# Side chains at the interface of a minibinder and the nas-36 CUB domain

A phenylalanine on a loop, directly after a pair of cysteines, is the landmark of this site on the CUB domain of the zinc metalloproteinase nas-36 from Haemonchus contortus. The site is made almost entirely of loops, and the binder is a helical miniprotein of 82 residues. All structures and changes in binding described here come from computation, not from measurement.

Target sequence: CGGKIVVKEEWQSIESPGFPDPGYDPDQKCNWVFEVAGKRIEFEFIEEFSFLCTSTCVDYVEMKISADLRPTGFRWCCFNIPKGSFVSELNIAVIIFRSQLTNDVGFKLQARAT

Starting binder sequence: SNRIEQLAREIEEIARRALSPDKARMIVVVADVIAQAQRAPYFPYHIKALRRIVRKLLPEDSSAYQRIMALVDEIVIAWIGQ

A model of the two together, with the target as the first chain:
Amino acid sequence: CGGKIVVKEEWQSIESPGFPDPGYDPDQKCNWVFEVAGKRIEFEFIEEFSFLCTSTCVDYVEMKISADLRPTGFRWCCFNIPKGSFVSELNIAVIIFRSQLTNDVGFKLQARAT
Amino acid sequence: SNRIEQLAREIEEIARRALSPDKARMIVVVADVIAQAQRAPYFPYHIKALRRIVRKLLPEDSSAYQRIMALVDEIVIAWIGQ
Repeated sequence: CGGKIVVKEEWQSIESPGFPDPGYDPDQKCNWVFEVAGKRIEFEFIEEFSFLCTSTCVDYVEMKISADLRPTGFRWCCFNIPKGSFVSELNIAVIIFRSQLTNDVGFKLQARAT
Repeated sequence: SNRIEQLAREIEEIARRALSPDKARMIVVVADVIAQAQRAPYFPYHIKALRRIVRKLLPEDSSAYQRIMALVDEIVIAWIGQ
């Protein structure tokens, strides 16, 4: 899972392992690097979204869309699918999936050049 | 101790006896969240998550599966009665 994705103008998707059934297993890590020349990247979460809800999001999906990719990006867990569009500041973005604790549905995310 | 906490601990003990430590932990962590977050708006989703993982890890015809699922039903009943 993970890898480099060259972003297209049409929607394309990634998903956590086993999405949505049987879901992800513990101790998995996926890193996606999205790149596009001369454009920005638009993301939307779609379909289902579920991670065990803990105060510090131990099982999570993280989105790095700032010009500086070094700090921790937005992290989500719990059961409410994040709504709306998220647009990268530059032409590169990173999506991180990490599981440690349990099995759950995970996420599906679509992306396009914008 | 409160009834939901007691039921969650029974689930954990059954899981530890029936499964390897790594697999039992997957049930135990969800049961702990249920015990700790009884009044949270996410309680029904924690129940759904627990049923999902029990179904994945235990055969439906096993004693452990049947006992744990009955305890989950009791947790839901106790939660409704709050």

Each variant is made from the best design so far, the incumbent, and compared with it. Replacements are always in the binder.

## R25I

Q: What happens when isoleucine replaces Arg25 in helix 2?

A: Predicted binding is reduced. Arg25 forms a salt bridge with target Asp27 and a hydrogen bond to the backbone of target Gln100. An isoleucine side chain can make neither, which probably accounts for the loss, though the variant has no reliable modelled pose to inspect.

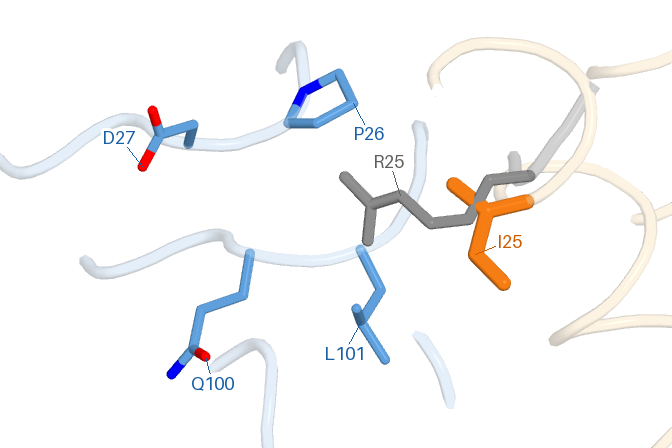
R25I, with the old side chain in gray, the new one in orange, and target Pro26, Asp27, Gln100 and Leu101 in blue. Each close-up shows one of several predicted models, with close polar atoms joined by dashes; the discussion ignores those that don't recur across predictions.

## A49Y/R52Y

Q: How does the design fare with tyrosines in place of both Ala49 and Arg52 in helix 3?

A: Predicted affinity is far lower. Ala49 only grazes target Asp104, but Arg52 pairs with target Asp21 and hydrogen-bonds to the target's Asn103 and the backbone of its Pro20 and Pro22. The variant cannot be placed with confidence. Losing this network, crowding the interface with rings, or both could be responsible.

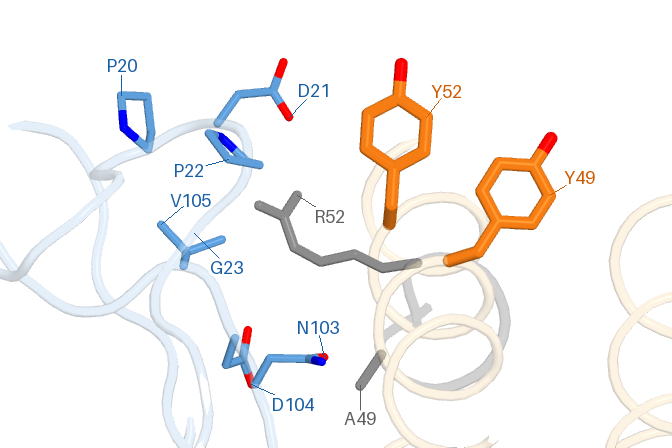
A49Y/R52Y beside target Pro20 to Gly23 and Asn103 to Val105.

## M26R

Q: Met26 in helix 2 becomes arginine. What is the effect?

A: The replacement is predicted to diminish binding sharply. Met26 rests against target Pro26, Thr102 and Asn103, and its backbone hydrogen-bonds to that threonine. Arginine's placement is uncertain, but its charged tip would probably be costly to bury where a nonpolar chain fits.

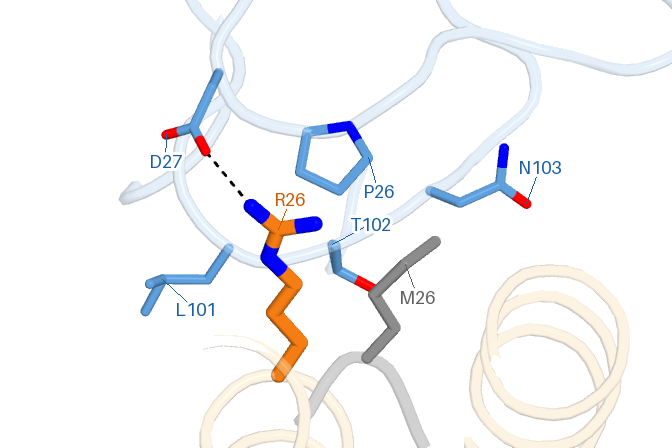
M26R with target Pro26, Asp27, Leu101, Thr102 and Asn103.

## V29I

Q: What follows from exchanging Val29 in helix 2 for isoleucine?

A: Predicted affinity is lower. Val29 lies against target Leu101, and isoleucine keeps the same branched, nonpolar character while adding a carbon. No dependable pose emerges, but the result suggests there is little spare room here.

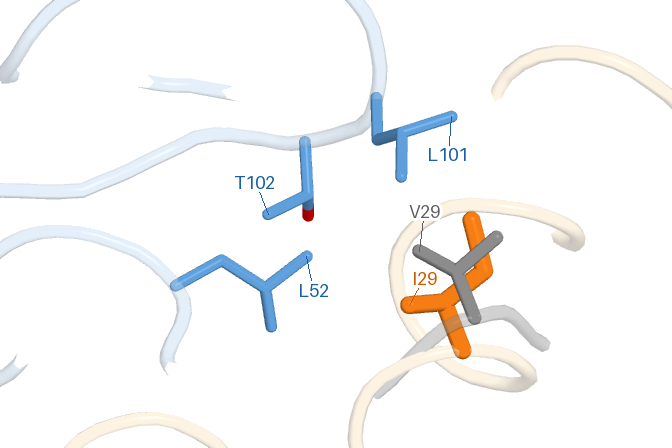
V29I near target Leu52, Leu101 and Thr102.

## M26K/I53L

Q: What if lysine replaces Met26 in helix 2 while leucine replaces Ile53 in helix 3?

A: Predicted binding is greatly reduced. Both original residues touch target Asn103, with Met26 also reaching target Pro26 and Thr102, and the new contacts are unresolved. A buried charge at position 26 would echo M26R, although the leucine's share cannot be separated out.

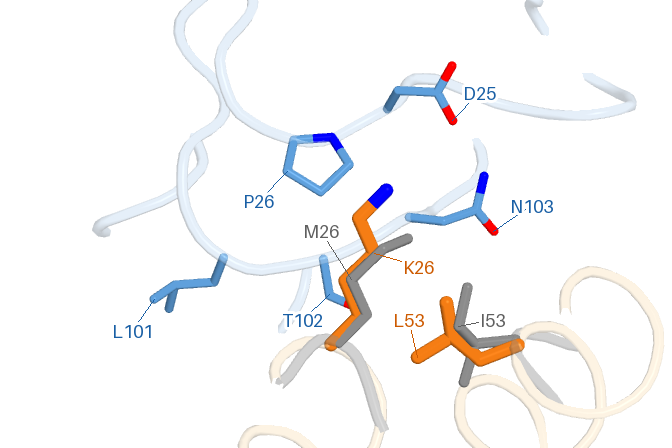
M26K/I53L laid onto the incumbent's pose, with target Asp25, Pro26 and Leu101 to Asn103.

## M26S

Q: How does a small, uncharged serine do in place of Met26?

A: Predicted affinity is much lower. Serine is probably too short to span target Pro26, Thr102 and Asn103 as methionine does, and the variant finds no trustworthy pose. Taken with arginine and lysine, it suggests that this position needs nonpolar bulk, so avoiding charge is not enough.

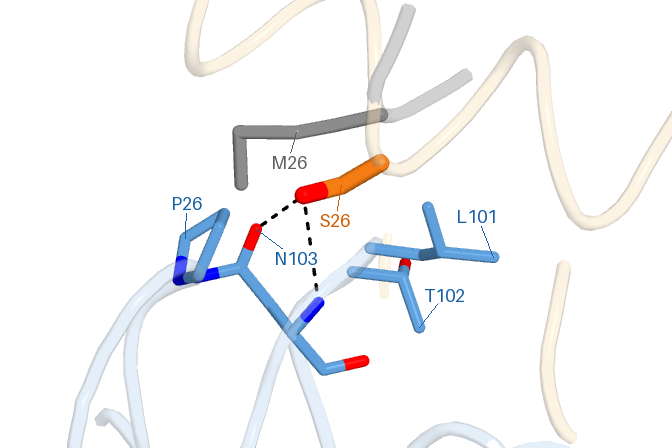
M26S facing target Pro26, Leu101, Thr102 and Asn103.

## Y42F/R52H

Q: Tyr42, in a binder loop, becomes phenylalanine, and Arg52 becomes histidine. What results?

A: The pair is predicted to diminish binding severely. Phenylalanine keeps the ring that meets target Cys53, Cys78 and Phe79, but lacks the hydroxyl that likely supplies the hydrogen bond to target Asn80. Histidine, shorter than arginine and mostly neutral, is a poor partner for target Asp21. The pose is uncertain, and either replacement could contribute.

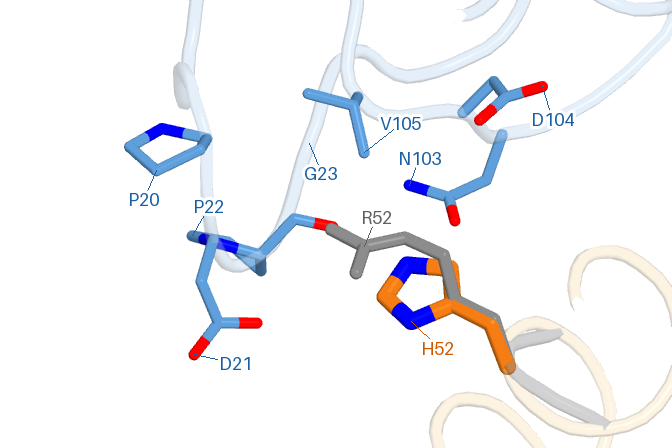
R52H laid onto the incumbent's pose, among target Pro20 to Gly23 and Asn103 to Val105.

## Y42S

Q: What does serine at loop position 42 do on its own?

A: Predicted binding is reduced. Serine retains a hydroxyl but gives up the ring that covers target Cys53, Cys78 and Phe79, and it probably cannot reach target Asn80. With no firm model of the new complex, the inference is that tyrosine's size serves both packing and hydrogen bonding.

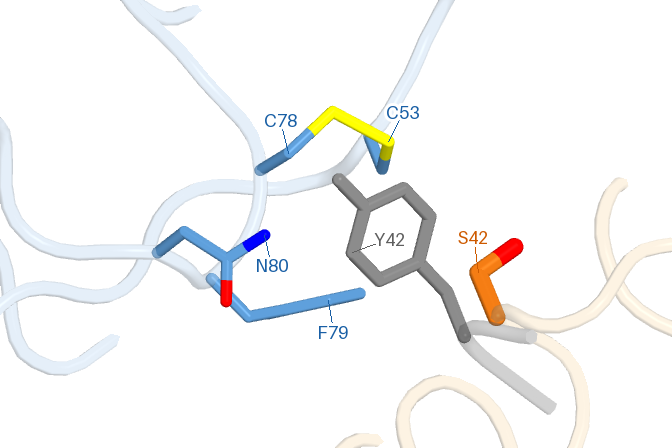
Y42S next to target Cys53, Cys78, Phe79 and Asn80.

## R52G/K56L

Q: In helix 3, glycine replaces Arg52 and leucine replaces Lys56. How does this variant compare?

A: Its predicted affinity is far lower. Arg52 and Lys56 form salt bridges with target Asp21 and Asp25 respectively, and neither new residue carries a charge. Glycine can also loosen a helix. No reliable pose distinguishes these effects, but leaving an acidic loop without partners is a plausible cause.

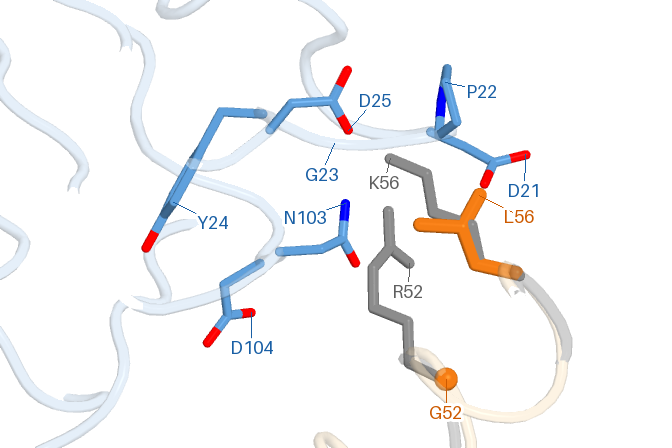
R52G/K56L laid onto the incumbent's pose, with target Asp21 to Asp25, Asn103 and Asp104.

## Y45H

Q: What is the effect of histidine in place of Tyr45 in helix 3?

A: Predicted binding is essentially unchanged, and the replacement is not kept. Histidine leans on target Phe79 just as tyrosine does, so this contact does not appear to require the larger ring.

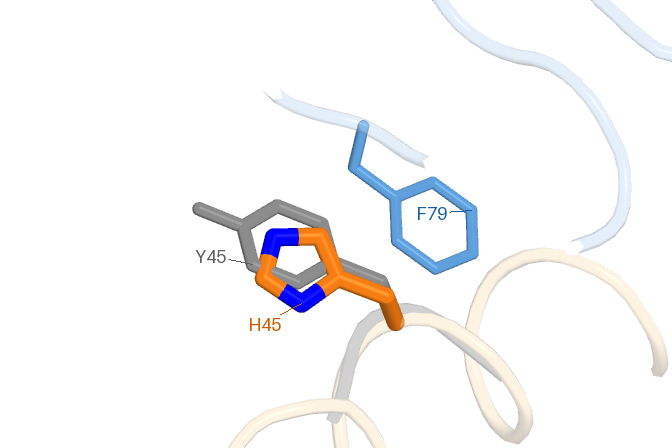
Y45H against target Phe79.

## V30S

Q: Val30 in helix 2 becomes serine. What happens?

A: Predicted binding is strongly reduced, so the starting design remains the incumbent. Val30 sits against target Thr102, whose methyl group offers a nonpolar surface. The variant's pose is unsettled, but a smaller, polar serine would likely cover that surface poorly.

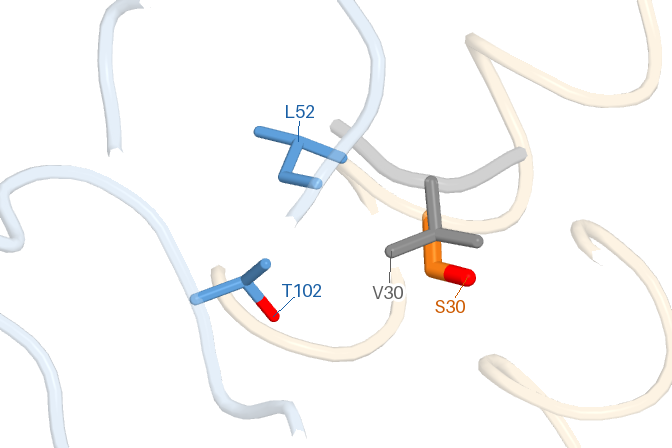
V30S with target Leu52 and Thr102.

## Y45D

Q: How does the design respond to aspartate in place of Tyr45?

A: Predicted binding is improved, and this variant becomes the incumbent. Aspartate touches target Phe79, as tyrosine and histidine do, so the contacts do not explain the gain. An aromatic ring is evidently dispensable at this helix 3 position.

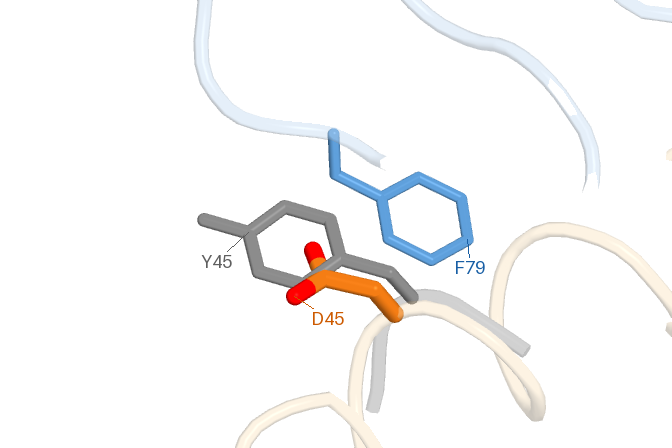
Y45D against target Phe79.

## I53V

Q: With Asp45 in place, what comes of shortening Ile53 in helix 3 to valine?

A: Predicted affinity is higher, and Val53 is carried forward. In the incumbent's model, Ile53 only brushes target Thr102 and Asn103. Valine settles against that asparagine, and binder Met26 regains its own contact with it. The smaller side chain may let the helices sit closer to this target loop.

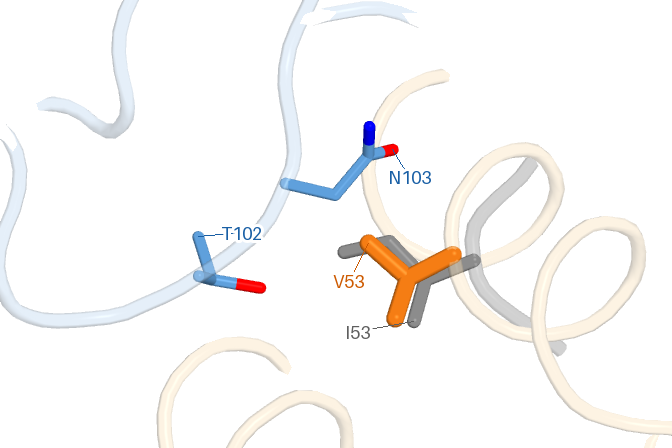
I53V beside target Thr102 and Asn103.

## A49Q/I77R

Q: Glutamine replaces Ala49 in helix 3, and arginine replaces Ile77 in helix 4. What is the outcome?

A: Together they are predicted to boost binding, and both join the incumbent. Where alanine hardly reaches target Asp104, Gln49 packs against the target's Leu52 and Asp104 and hydrogen-bonds to both Asp104 and the backbone of Asn103. Binder Arg52 also gains packing against target Asp104, while binder Val30 and Val33 lose theirs with target Leu52.

Position 77 has no lasting contact with the target before or after. The new contacts make glutamine the likelier contributor, but no variant tests either replacement alone.

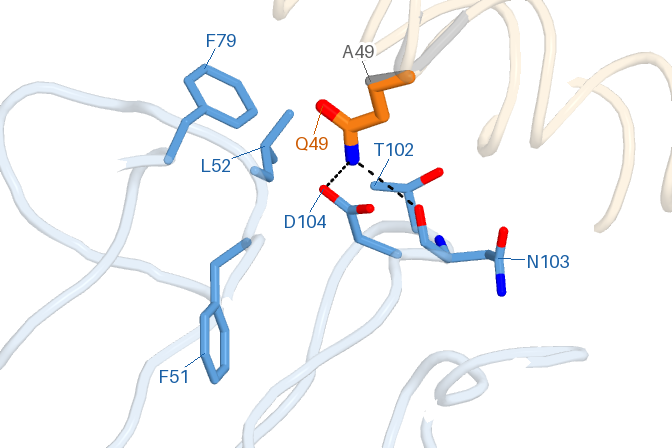
A49Q among target Phe51, Leu52, Phe79 and Thr102 to Asp104.

## A40S

Q: What happens when Ala40, in a binder loop, becomes serine?

A: Predicted affinity stays about the same, and the incumbent stands. Neither residue holds a steady contact with the target, so the added hydroxyl seems to have no partner there.

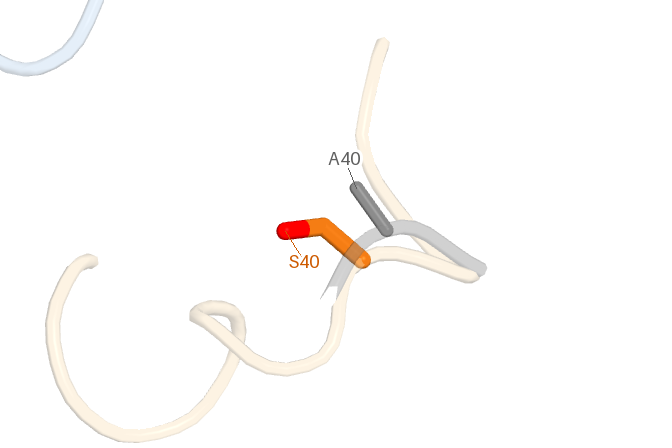
A40S, with no target residue close enough to be drawn.

## D61G

Q: How does glycine do in place of Asp61, in another binder loop?

A: Predicted binding is effectively unchanged, and Asp61 stays. The position makes no persistent contact with the target in either form, which may be why losing a charge and adding flexibility matter so little.

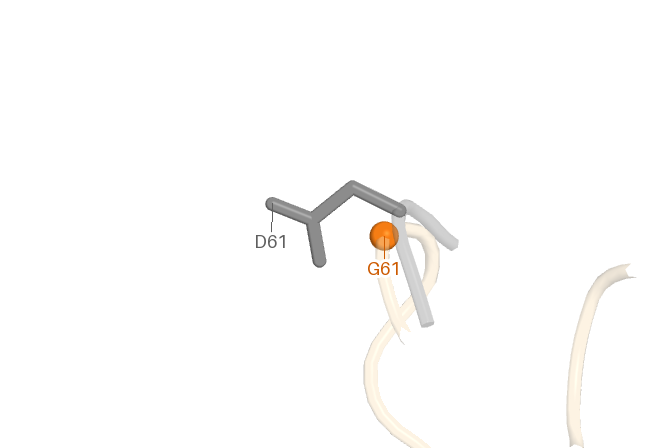
D61G, with no target residue near enough to appear.

## R52Y

Q: What does tyrosine at position 52 do as a single replacement in the incumbent?

A: It is predicted to diminish binding. Tyrosine hydrogen-bonds to the backbone of target Pro20 and Pro22, as arginine does, and also to that of target Gly23. Its ring lies against target Pro22, Asn103, Asp104 and Val105. The salt bridge to target Asp21 is gone, however, and the broader contact apparently does not make up for it.

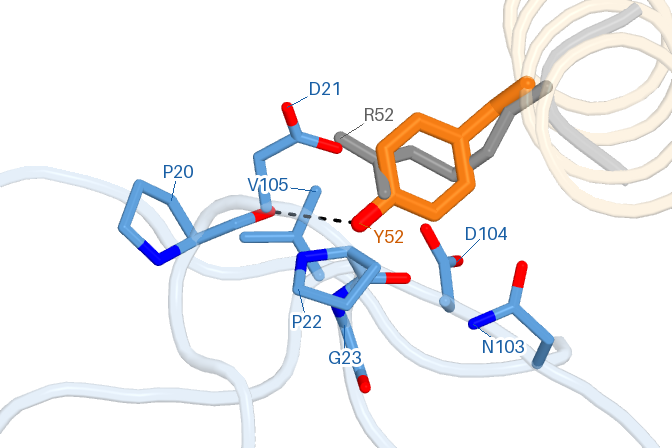
R52Y with target Pro20 to Gly23 and Asn103 to Val105.

## R52K/K56F

Q: What results when lysine replaces Arg52 and phenylalanine replaces Lys56 in helix 3?

A: Predicted affinity is lower, and the incumbent is retained. Lys52 keeps the hydrogen bond to the backbone of target Pro22 and touches target Asp104 and Val105. Despite its charge, it loses the salt bridge to target Asp21, along with the bond to target Pro20. Phe56 rests on target Pro22 and Asn103 but cannot pair with target Asp25.

Elsewhere, binder Val30 leaves target Thr102 and binder Tyr42 leaves target Cys78. Binder Gln49 gains contact with target Phe79 but loses its bond to the target's Asn103 backbone. The missing salt bridges are a likely cause of the decline, though it cannot be assigned to either replacement.

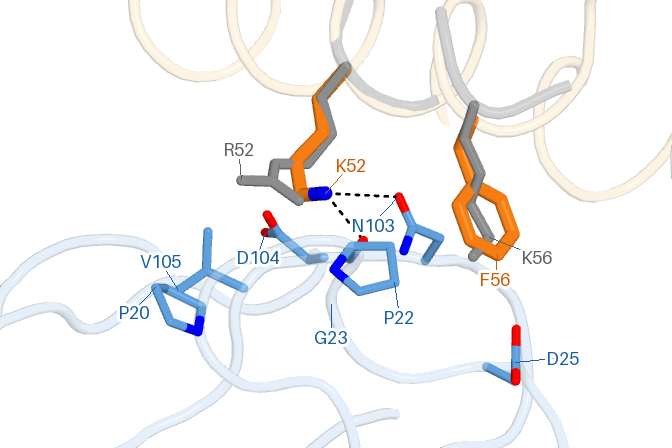
R52K/K56F near target Pro20, Pro22, Gly23, Asp25 and Asn103 to Val105.

## Y45D/A49Q/I53V/I77R

The best design overall carries these four replacements, and its predicted affinity is far higher than that of the start. Its interface is modelled with confidence.

Final binder sequence: SNRIEQLAREIEEIARRALSPDKARMIVVVADVIAQAQRAPYFPDHIKQLRRVVRKLLPEDSSAYQRIMALVDEIVRAWIGQ

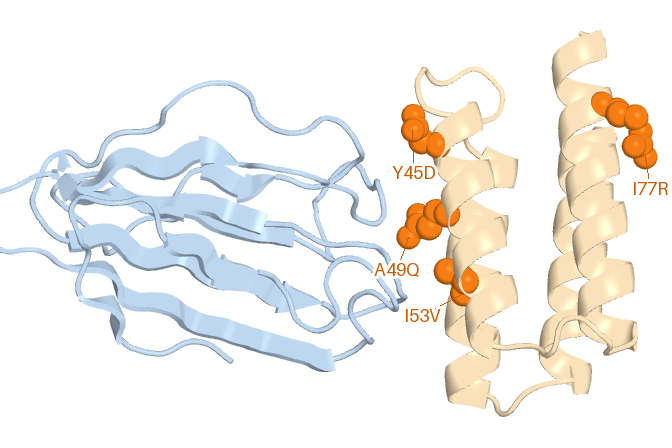
The whole final complex, with the target in pale blue, the binder in pale orange and the side chains that differ from the start as orange spheres.

## What this target wants from a binder

On helix 2, the predictions favor closely fitted nonpolar side chains. Met26, Val29 and Val30 together cover the target's Pro26, Leu52 and Leu101 to Asn103. In the following binder loop, Tyr42 offers a ring to target Cys53, Cys78 and Phe79 and a hydrogen bond to target Asn80.

On helix 3, they favor Arg52 and Lys56 opposite target Asp21 and Asp25, a compact Val53 against target Asn103, and Asp45 alongside His46 at target Phe79. Gln49 adds hydrogen bonds to target Asn103 and Asp104, though its benefit is seen only together with binder Arg77.

The predictions argue against charged or small polar residues at binder position 26, extra bulk at 29, serine at 30 or 42, and replacements that give up the helix 3 salt bridges. They also prefer arginine to isoleucine at 25, although Arg25 is not among the final model's contacts. The loop replacements at 40 and 61, away from the target, make little predicted difference.